# Tuning a helical minibinder against an Ereboglobus phosphoribosyltransferase domain

The surface this binder covers is made of helix faces, a short strand and neighbouring loops, offering both hydrophobic side chains and exposed backbone groups. It belongs to a phosphoribosyltransferase domain-containing protein from Ereboglobus.

Target sequence: MTPLAFEMISARLRAWQFPGGIDGVVGIASGGVVPAALAAHQLGVGMRVIALNYRDEKNEPRHAEPVLLGSAPDLGAWKRVLLVDDVWVSGKSWRAARALLPETIEVLPFVMKGKVDFALISDINGCVMWPWKTYPQTE

Starting minibinder, 82 residues: GLSLSDLLSEVFDEESLENLSEILKGLAKEAKKINPKRVKSKDFKENIKVVIDAYLKEHSDLSPEERKKKTDEMVEKFLKEL

Folding the sequences together gives this model.
């Protein structure tokens, strides 16, 4: 796994061209919370969190349907939001979160890593270690 | 009064306490590099609140009311120590 530094991620965020007119950021918990906070700070906007009954991307069967955990976030008067996750593999988590937000709001994707045009990191293969996450150590 | 570390230790084991502390310090440090004027903004304060609340929800068994109270205390102490 490739460890990533906060400084590298911050430098990429400063160089990344966010879509214009973003009113707020919604992070998909739990992996998207810190990414959403960083994006929201750069954009100068507020953030909210949406939590799903999410199945394990690696191992779990596709049986689980996305279920909102707790209340849907109140987006107030936001009309154009950035919906943020940590990793985009198939986009299932992102689309599940989108489906739980009002259809009247324009929702744009942003992820930390993935093979998509809206990923901050698309040039590192394999798993990464986020600087804000702890990983099991055997030593 | 209690420090941020003291408040965190009331709720978390040592690993979770260190992890949240690292997250908050990292967010503030990198946020200052991105836009130092916004570190003191109401949006930054509210966004840190959201981060702490989400962490408590995932890593503690606090009731929603207890979680809100702890979140408010932690964000105030964090900003004072910043």
């Amino acid at each position: 796994m490739t460890p990533l530094a906060f400084e590298m991620i911050s430098a990429r965020l400063r160089a990344w061209q966010f879509p214009g007119g973003i009113d707020g950021v919604v992070g998909i918990a739990s992996g998207g919370v810190v990414p959403a906070a960083l994006a929201a700070h750069q954009l100068g906007v507020g953030m909210r969190v949406i939590a799903l009954n999410y199945r394990d991307e690696k191992n779990e069967p596709r049986h689980a349907e996305p279920v909102l955990l707790g209340s849907a976030p109140d987006l107030g008067a936001w009309k154009r939001v950035l919906l943020v996750d940590d990793v985009w593999v198939s986009g299932k988590s992102w689309r599940a979160a989108r489906a739980l937000l009002p259809e009247t709001i324009e929702v744009l994707p942003f992820v930390m890593k993935g093979k998509v045009d809206f990923a901050l990191i698309s040039d590192i293969n394999g798993c990464v270690m986020w600087p804000w996450k702890t990983y099991p150590q055997t030593e | 009064g209690l420090s941020l570390s003291d408040l965190l230790s009331e709720v978390f084991d040592e690993e979770s306490l260190e992890n949240l502390s690292e997250i908050l310090k990292g967010l503030a440090k990198e946020a200052k590099k991105i836009n130092p004027k916004r570190v003191k903004s109401k949006d930054f304060k509210e966004n840190i609140k959201v981060v702490i609340d989400a962490y408590l929800k995932e890593h503690s068994d606090l009731s929603p009311e207890e979680r809100k109270k702890k979140t408010d205390e932690m964000v105030e102490k964090f900003l004072k120590e910043l």

Binder helix 2 lies across target F6, L38, H41 and W132, while helix 4 runs from target V45 along the strand to target S30. All structures and outcomes here come from computation, and none is measured in the laboratory.

Each step tries a substitution in the incumbent, the best design so far. Residues belong to the binder unless marked as the target's.

## Step 1: E58->I

Q: E58, on helix 4, hydrogen bonds to target S30. Will the target be bound less tightly after E58->I?

A: No, about equally tightly in the prediction, and the incumbent stays. Isoleucine rests against target S30 without the hydrogen bond, and N19 loses its bond to the target W132 backbone. Neither bond seems essential.

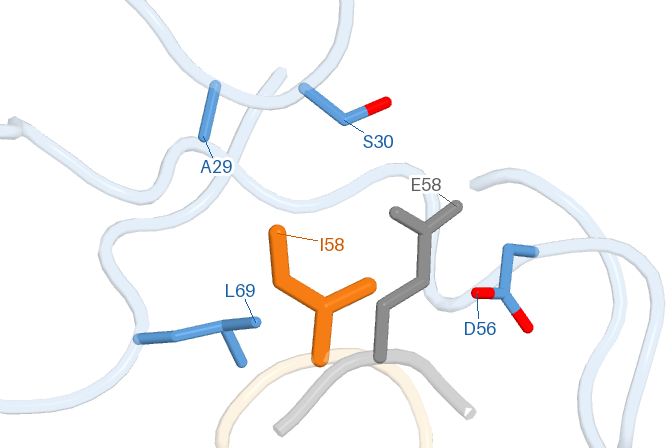
E58->I beside target A29 and S30, with the old side chain gray, the new one orange and target residues blue. In every panel, a dashed line is a polar contact in that particular model; the description keeps to bonds found in a majority of the models.

## Step 2: A54->Q

Q: A54, on helix 4, touches target V33. A54->Q: keep or toss, binding-wise?

A: Keep; predicted binding improves, and Q54 joins the incumbent. Glutamine contacts target A29 and V49 instead. Its longer side chain probably spans space that alanine's methyl group leaves empty.

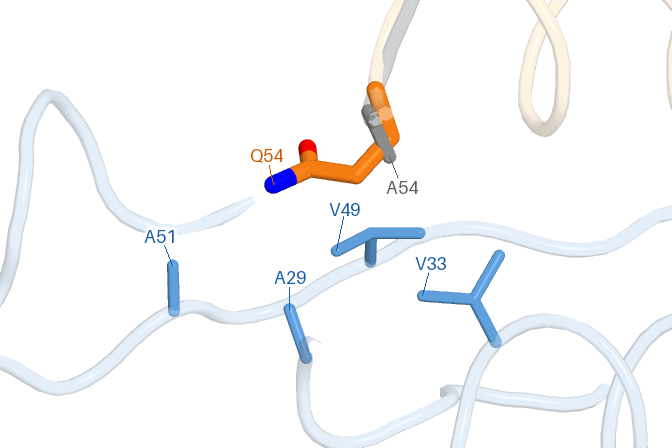
A54->Q with target A29, V33, V49 and A51.

## Step 3: A31->L

Q: A31, on helix 2, sits against target H41 and hydrogen bonds to it through its own backbone. Does A31->L favour or disfavour binding?

A: It strongly disfavours computed binding, so A31 stays. Leucine retains those contacts and adds target L38. Other contacts appear elsewhere, while Q54 leaves target A29. The likely problem is crowding where the helix approaches the target closely.

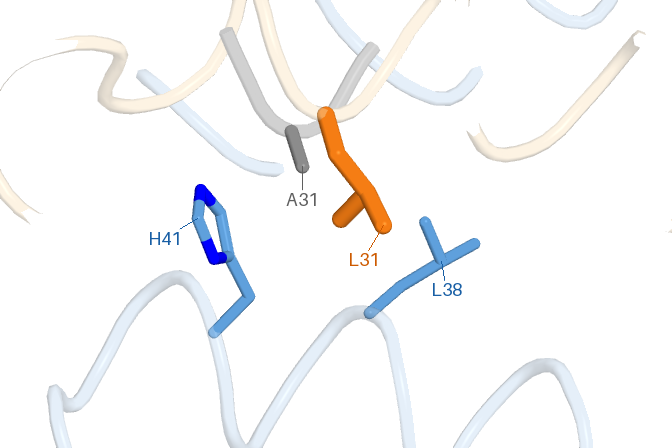
A31->L with target L38 and H41.

## Step 4: I23->Q

Q: I23, on helix 2, lies against target W132. Is binding preserved in the I23->Q variant?

A: No, it is predicted to be reduced, and I23 remains. Glutamine reaches target V34 as well as W132, but a polar amide probably suits these hydrophobic neighbours less well than isoleucine does.

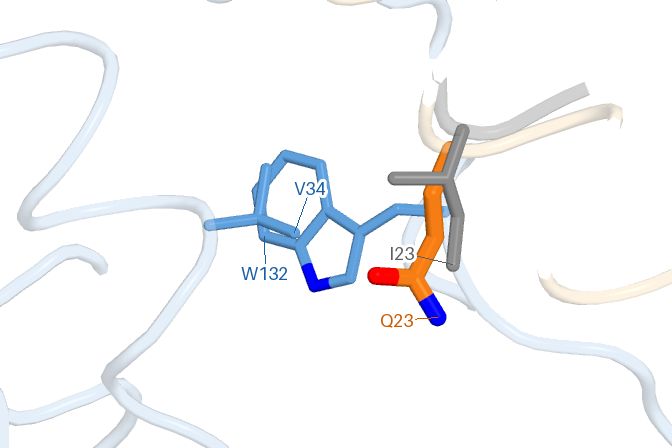
I23->Q with target V34 and W132.

## Step 5: D43->N

Q: D43, on helix 4, contacts target V45. Will the target be bound less tightly after D43->N?

A: No, more tightly in the model, and N43 is carried forward. Asparagine still touches target V45 and adds a hydrogen bond to the target G44 backbone. The gain could come from that bond or from removing a negative charge, which is costly to shield from water.

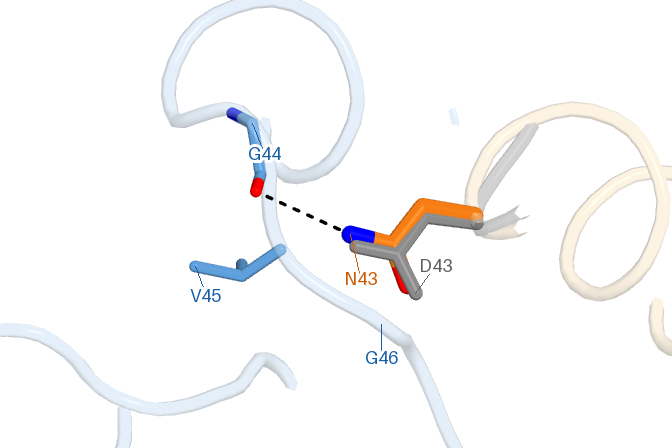
D43->N with target G44, V45 and G46.

## Step 6: V50->I

Q: V50, on helix 4, meets M47 and V49 of the target strand. V50->I: keep or toss?

A: Either, as expected binding hardly changes; the incumbent retains V50. Isoleucine touches the same residues, so its extra carbon apparently fits without adding anything useful.

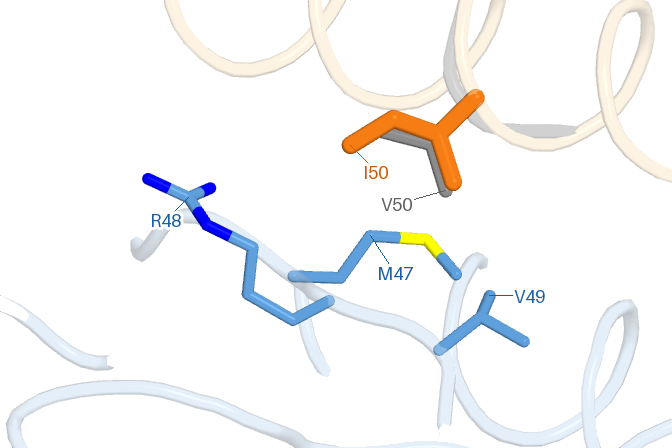
V50->I with target M47, R48 and V49.

## Step 7: E58->D

Q: E58 still hydrogen bonds to target S30. Does shortening it with E58->D favour or disfavour binding?

A: It does neither in the prediction, and E58 stays. Aspartate also bonds to target S30. Since isoleucine is tolerated too, this position seems fairly indifferent to side-chain chemistry.

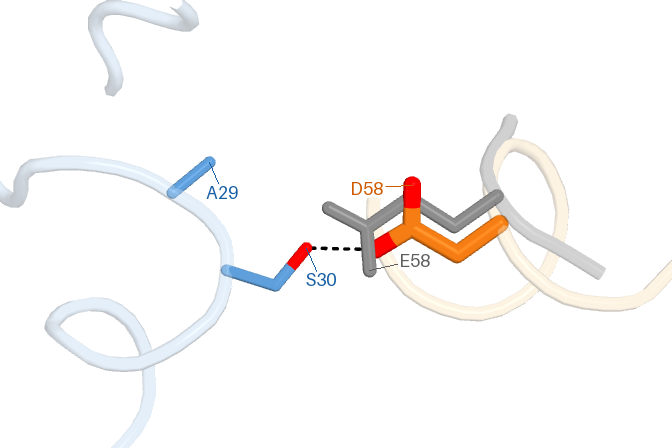
E58->D with target A29 and S30.

## Step 8: E22->N

Q: E22, on helix 2, only grazes target F6. Is binding preserved in the E22->N variant?

A: Yes, modelled binding is essentially preserved, and the incumbent stands. Asparagine is just as marginal a contact, which may be why losing the charge matters little. E15 gains a hydrogen bond to target T134 without evident benefit.

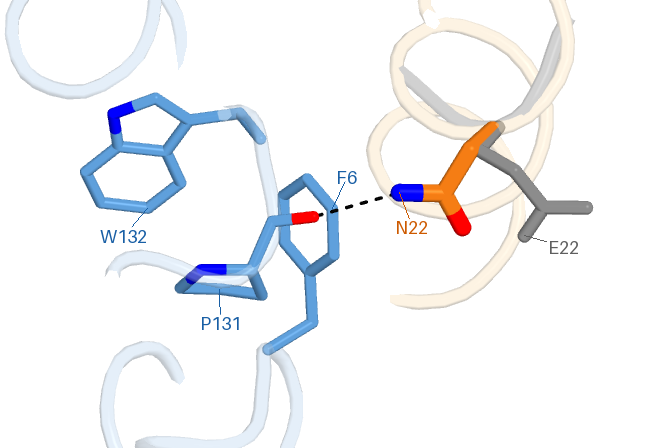
E22->N with target F6, P131 and W132.

## Step 9: N43->I

Q: N43 touches target V45 and bonds to the target G44 backbone. Will the target be bound less tightly after N43->I?

A: No, it is predicted to be held about as tightly, and N43 stays. Isoleucine leans on target G44 and V45 with no hydrogen bond. This suggests that step 5 gains mainly by removing the charge, although new packing could also be compensating for the lost bond.

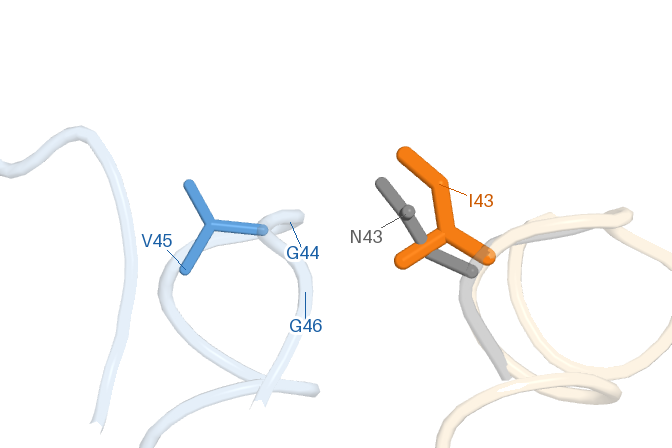
N43->I with target G44, V45 and G46.

## Step 10: N19->L

Q: N19, on helix 2, bonds to the target W132 backbone and touches target T134. N19->L: keep or toss?

A: Either. Computed binding is about the same, so N19 remains. Leucine lies along target W132, K133 and T134, plausibly trading a hydrogen bond for packing of similar value.

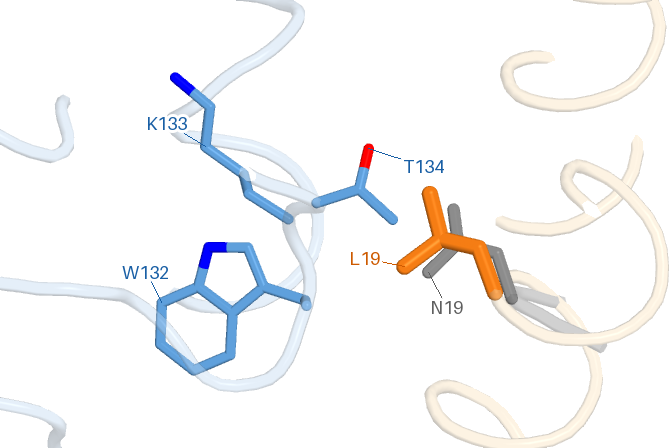
N19->L with target W132, K133 and T134.

## Step 11: K77->Q

Q: K77, on helix 5, has no lasting contact with the target. Does K77->Q favour or disfavour binding?

A: It favours predicted binding, and Q77 enters the incumbent. The substitution removes a positive charge, but glutamine makes no consistent contact either, so the contacts do not explain the gain.

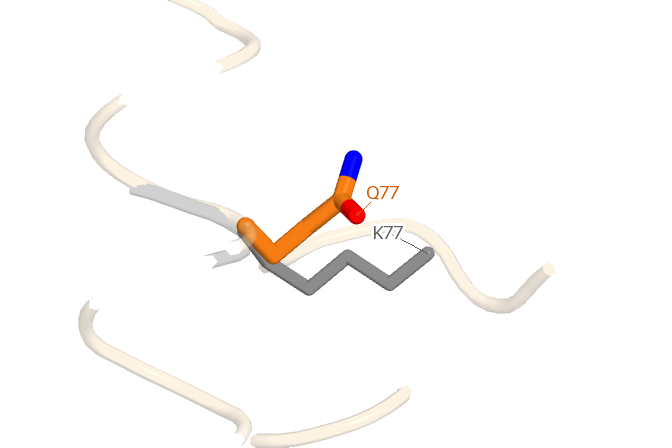
K77->Q, with no target residue near enough to be drawn.

## Step 12: R38->I

Q: R38, on helix 3, hydrogen bonds to the backbone of target H41 and Q42 and touches target G44. Is binding preserved with R38->I?

A: Yes, it is essentially preserved in the model; R38 stays. Isoleucine only brushes target H41, the A31 and N35 backbones lose their bonds to that histidine, and V51 leaves target V33. L27 gains target A37, but the contacts do not readily explain why the losses cost so little.

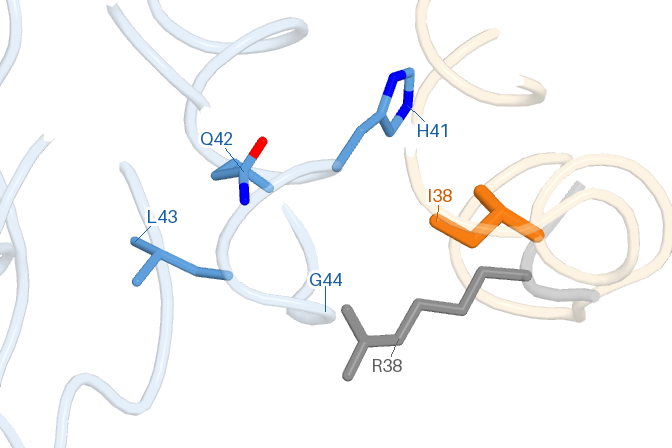
R38->I with target H41, Q42, L43 and G44.

## Step 13: E30->P

Q: E30, on helix 2, lies against target F6, E7 and S10. Though close to the like charge of target E7, it hydrogen bonds to target S10 and forms a salt bridge with target R14. Will the target be bound less tightly after E30->P?

A: Yes, far less tightly by prediction, so E30 stays. Proline only skims target F6, S10 and L38, the binder shifts on the target, and N19 loses its bond to target W132. Proline cannot replace glutamate's polar interactions and, lacking a backbone NH, may also distort the helix.

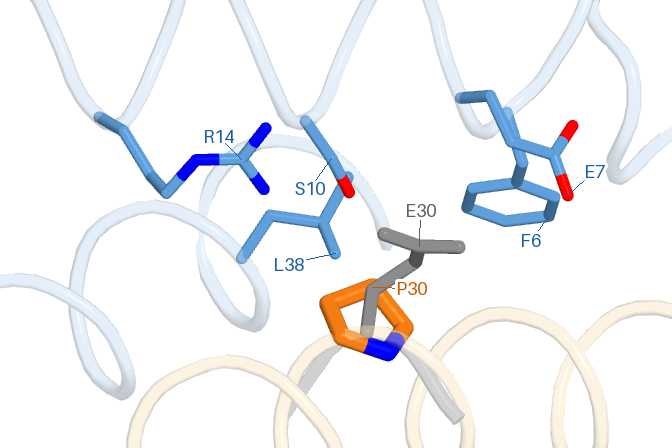
E30->P with target F6, E7, S10, R14 and L38.

## Step 14: E30->K

Q: E30 pairs with target S10 and R14, and E30->K reverses its charge. Keep or toss?

A: Toss; predicted binding worsens greatly. Lysine touches target F6, L13 and L38 and bonds to target Q42, while N35, R38 and V51 each lose contact features they had before. Lysine suits helices, so the likely cause shared with proline is the loss of glutamate's bonds to target S10 and R14.

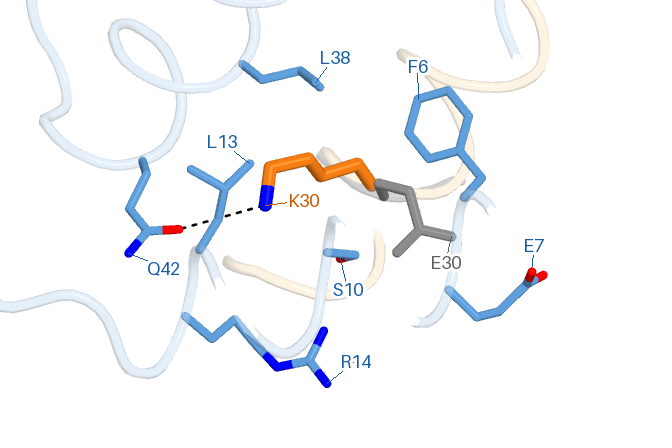
E30->K with target F6, S10, L13, R14, L38 and Q42.

## Step 15: E22->A

Q: E22 makes only glancing contact with target F6. Does E22->A favour or disfavour binding?

A: Neither, as computed, and the incumbent is unchanged. Alanine also just brushes target F6. Together with step 8, this suggests that the side chain contributes little.

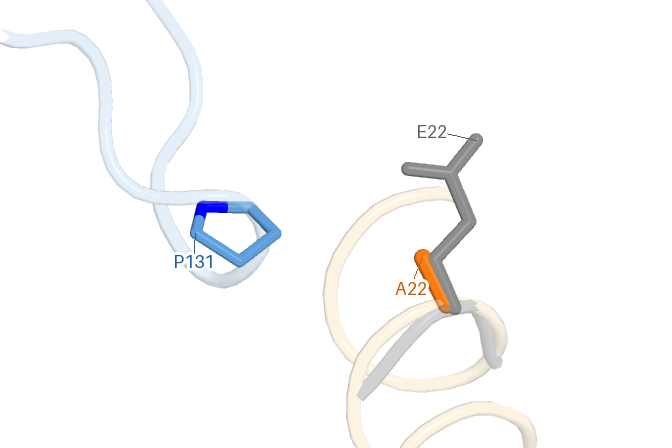
E22->A with target P131.

## Step 16: L27->M

Q: L27, on helix 2, rests on target L38. Is binding preserved in the L27->M variant?

A: No, expected binding is reduced, and L27 stays. Methionine meets target F6 and V34 instead. K33 replaces K29 in a salt bridge with target E7, and V50 leaves target V49. The flexible, unbranched chain may fit this spot less snugly than leucine.

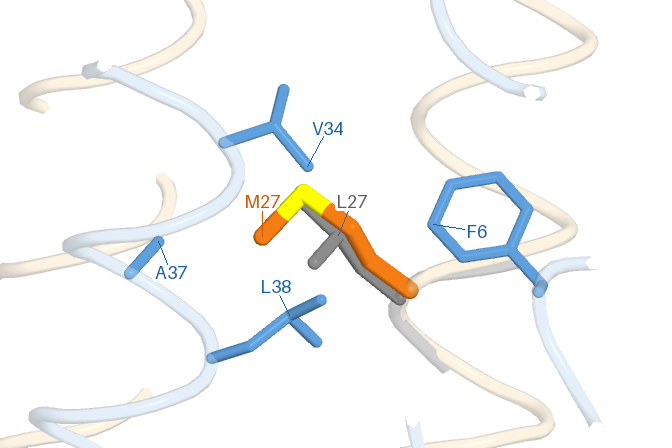
L27->M with target F6, V34, A37 and L38.

## Step 17: A31->L

Q: A31 still touches target H41 and bonds to it through its backbone. With N43 and Q77 now present, will the target be bound less tightly after A31->L?

A: Yes, far less tightly in the model, and A31 stays. Leucine holds on to target H41, but N35 loses its bond there and N19 parts from target W132 and T134. A large penalty in both backgrounds supports the idea that space is limited.

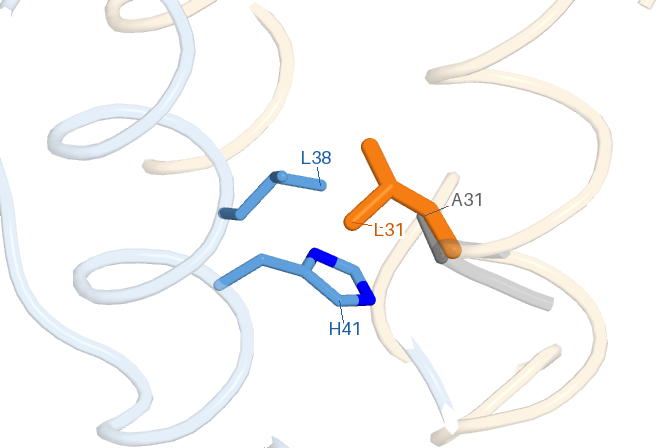
A31->L in the later incumbent, with target L38 and H41.

## Step 18: L27->F

Q: L27 contacts target L38, and L27->F puts an aromatic ring there. Keep or toss?

A: Toss; computed binding worsens. Phenylalanine touches both target A37 and L38, but its flat, bulky ring may fit awkwardly. As with methionine, being hydrophobic is apparently not enough.

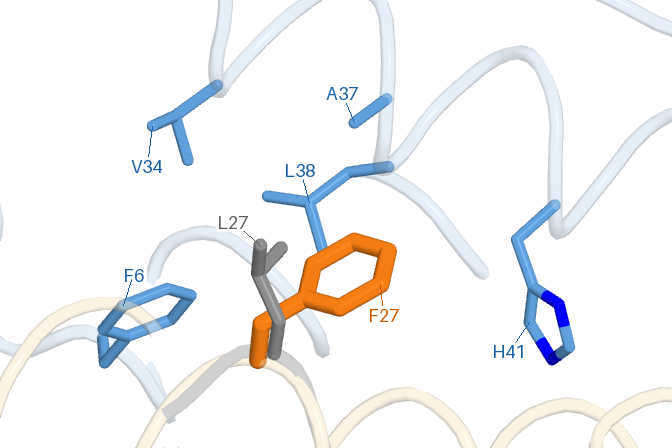
L27->F with target F6, V34, A37, L38 and H41.

## Step 19: I23->V

Q: I23 sits against target W132. Does I23->V favour or disfavour binding?

A: It disfavours predicted binding, and I23 stays. Valine still touches target W132 but, being a carbon smaller, probably covers less of the ring. With step 4, this points to a need for both reach and hydrophobicity.

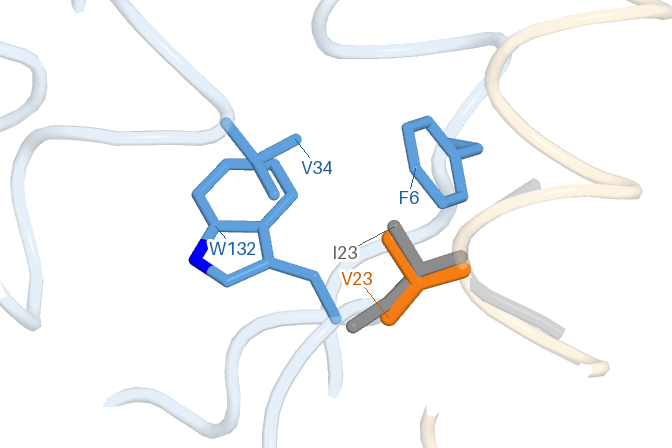
I23->V with target F6, V34 and W132.

## The resulting design

The best design carries A54->Q + D43->N + K77->Q. It is predicted to bind far better than the start, and its interface is modelled with confidence.

Final sequence: GLSLSDLLSEVFDEESLENLSEILKGLAKEAKKINPKRVKSKNFKENIKVVIDQYLKEHSDLSPEERKKKTDEMVEQFLKEL

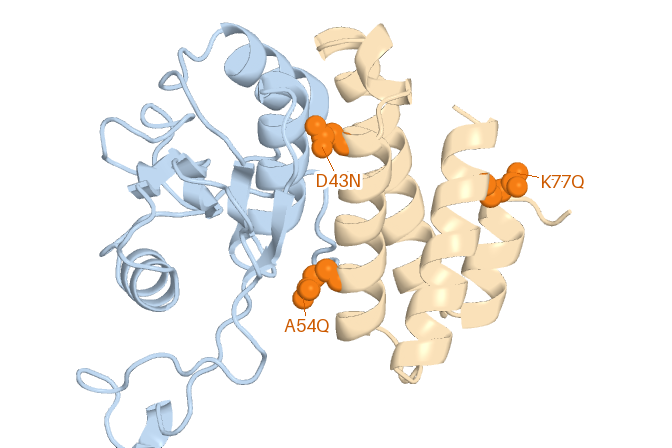
The final complex, with the target pale blue, the binder pale orange and the side chains from A54->Q + D43->N + K77->Q as orange spheres.

## What this target wants from a binder

The predictions favour a closely fitted helix 2, whose central positions appear to carry the interface. They prefer isoleucine at 23 against target W132, leucine at 27 against target L38, glutamate at 30 for target S10 and R14, and a small alanine at 31 beside target H41.

On helix 4, they favour an uncharged residue at 43 near target G44 and V45, and glutamine at 54 reaching target A29 and V49. Glutamine at 77 is also preferred, for no visible reason. Positions 19, 22, 38, 50 and 58 tolerate the substitutions tried. I34, F44 and N47 also contact the target, the last by bonding to its backbone, but their importance is untested.

The predictions argue most strongly against proline or lysine at 30 and leucine's bulk at 31, and also against a polar or shorter residue at 23 and methionine or phenylalanine at 27. On this surface, they favour a side chain of suitable shape and charge over one that simply touches more residues.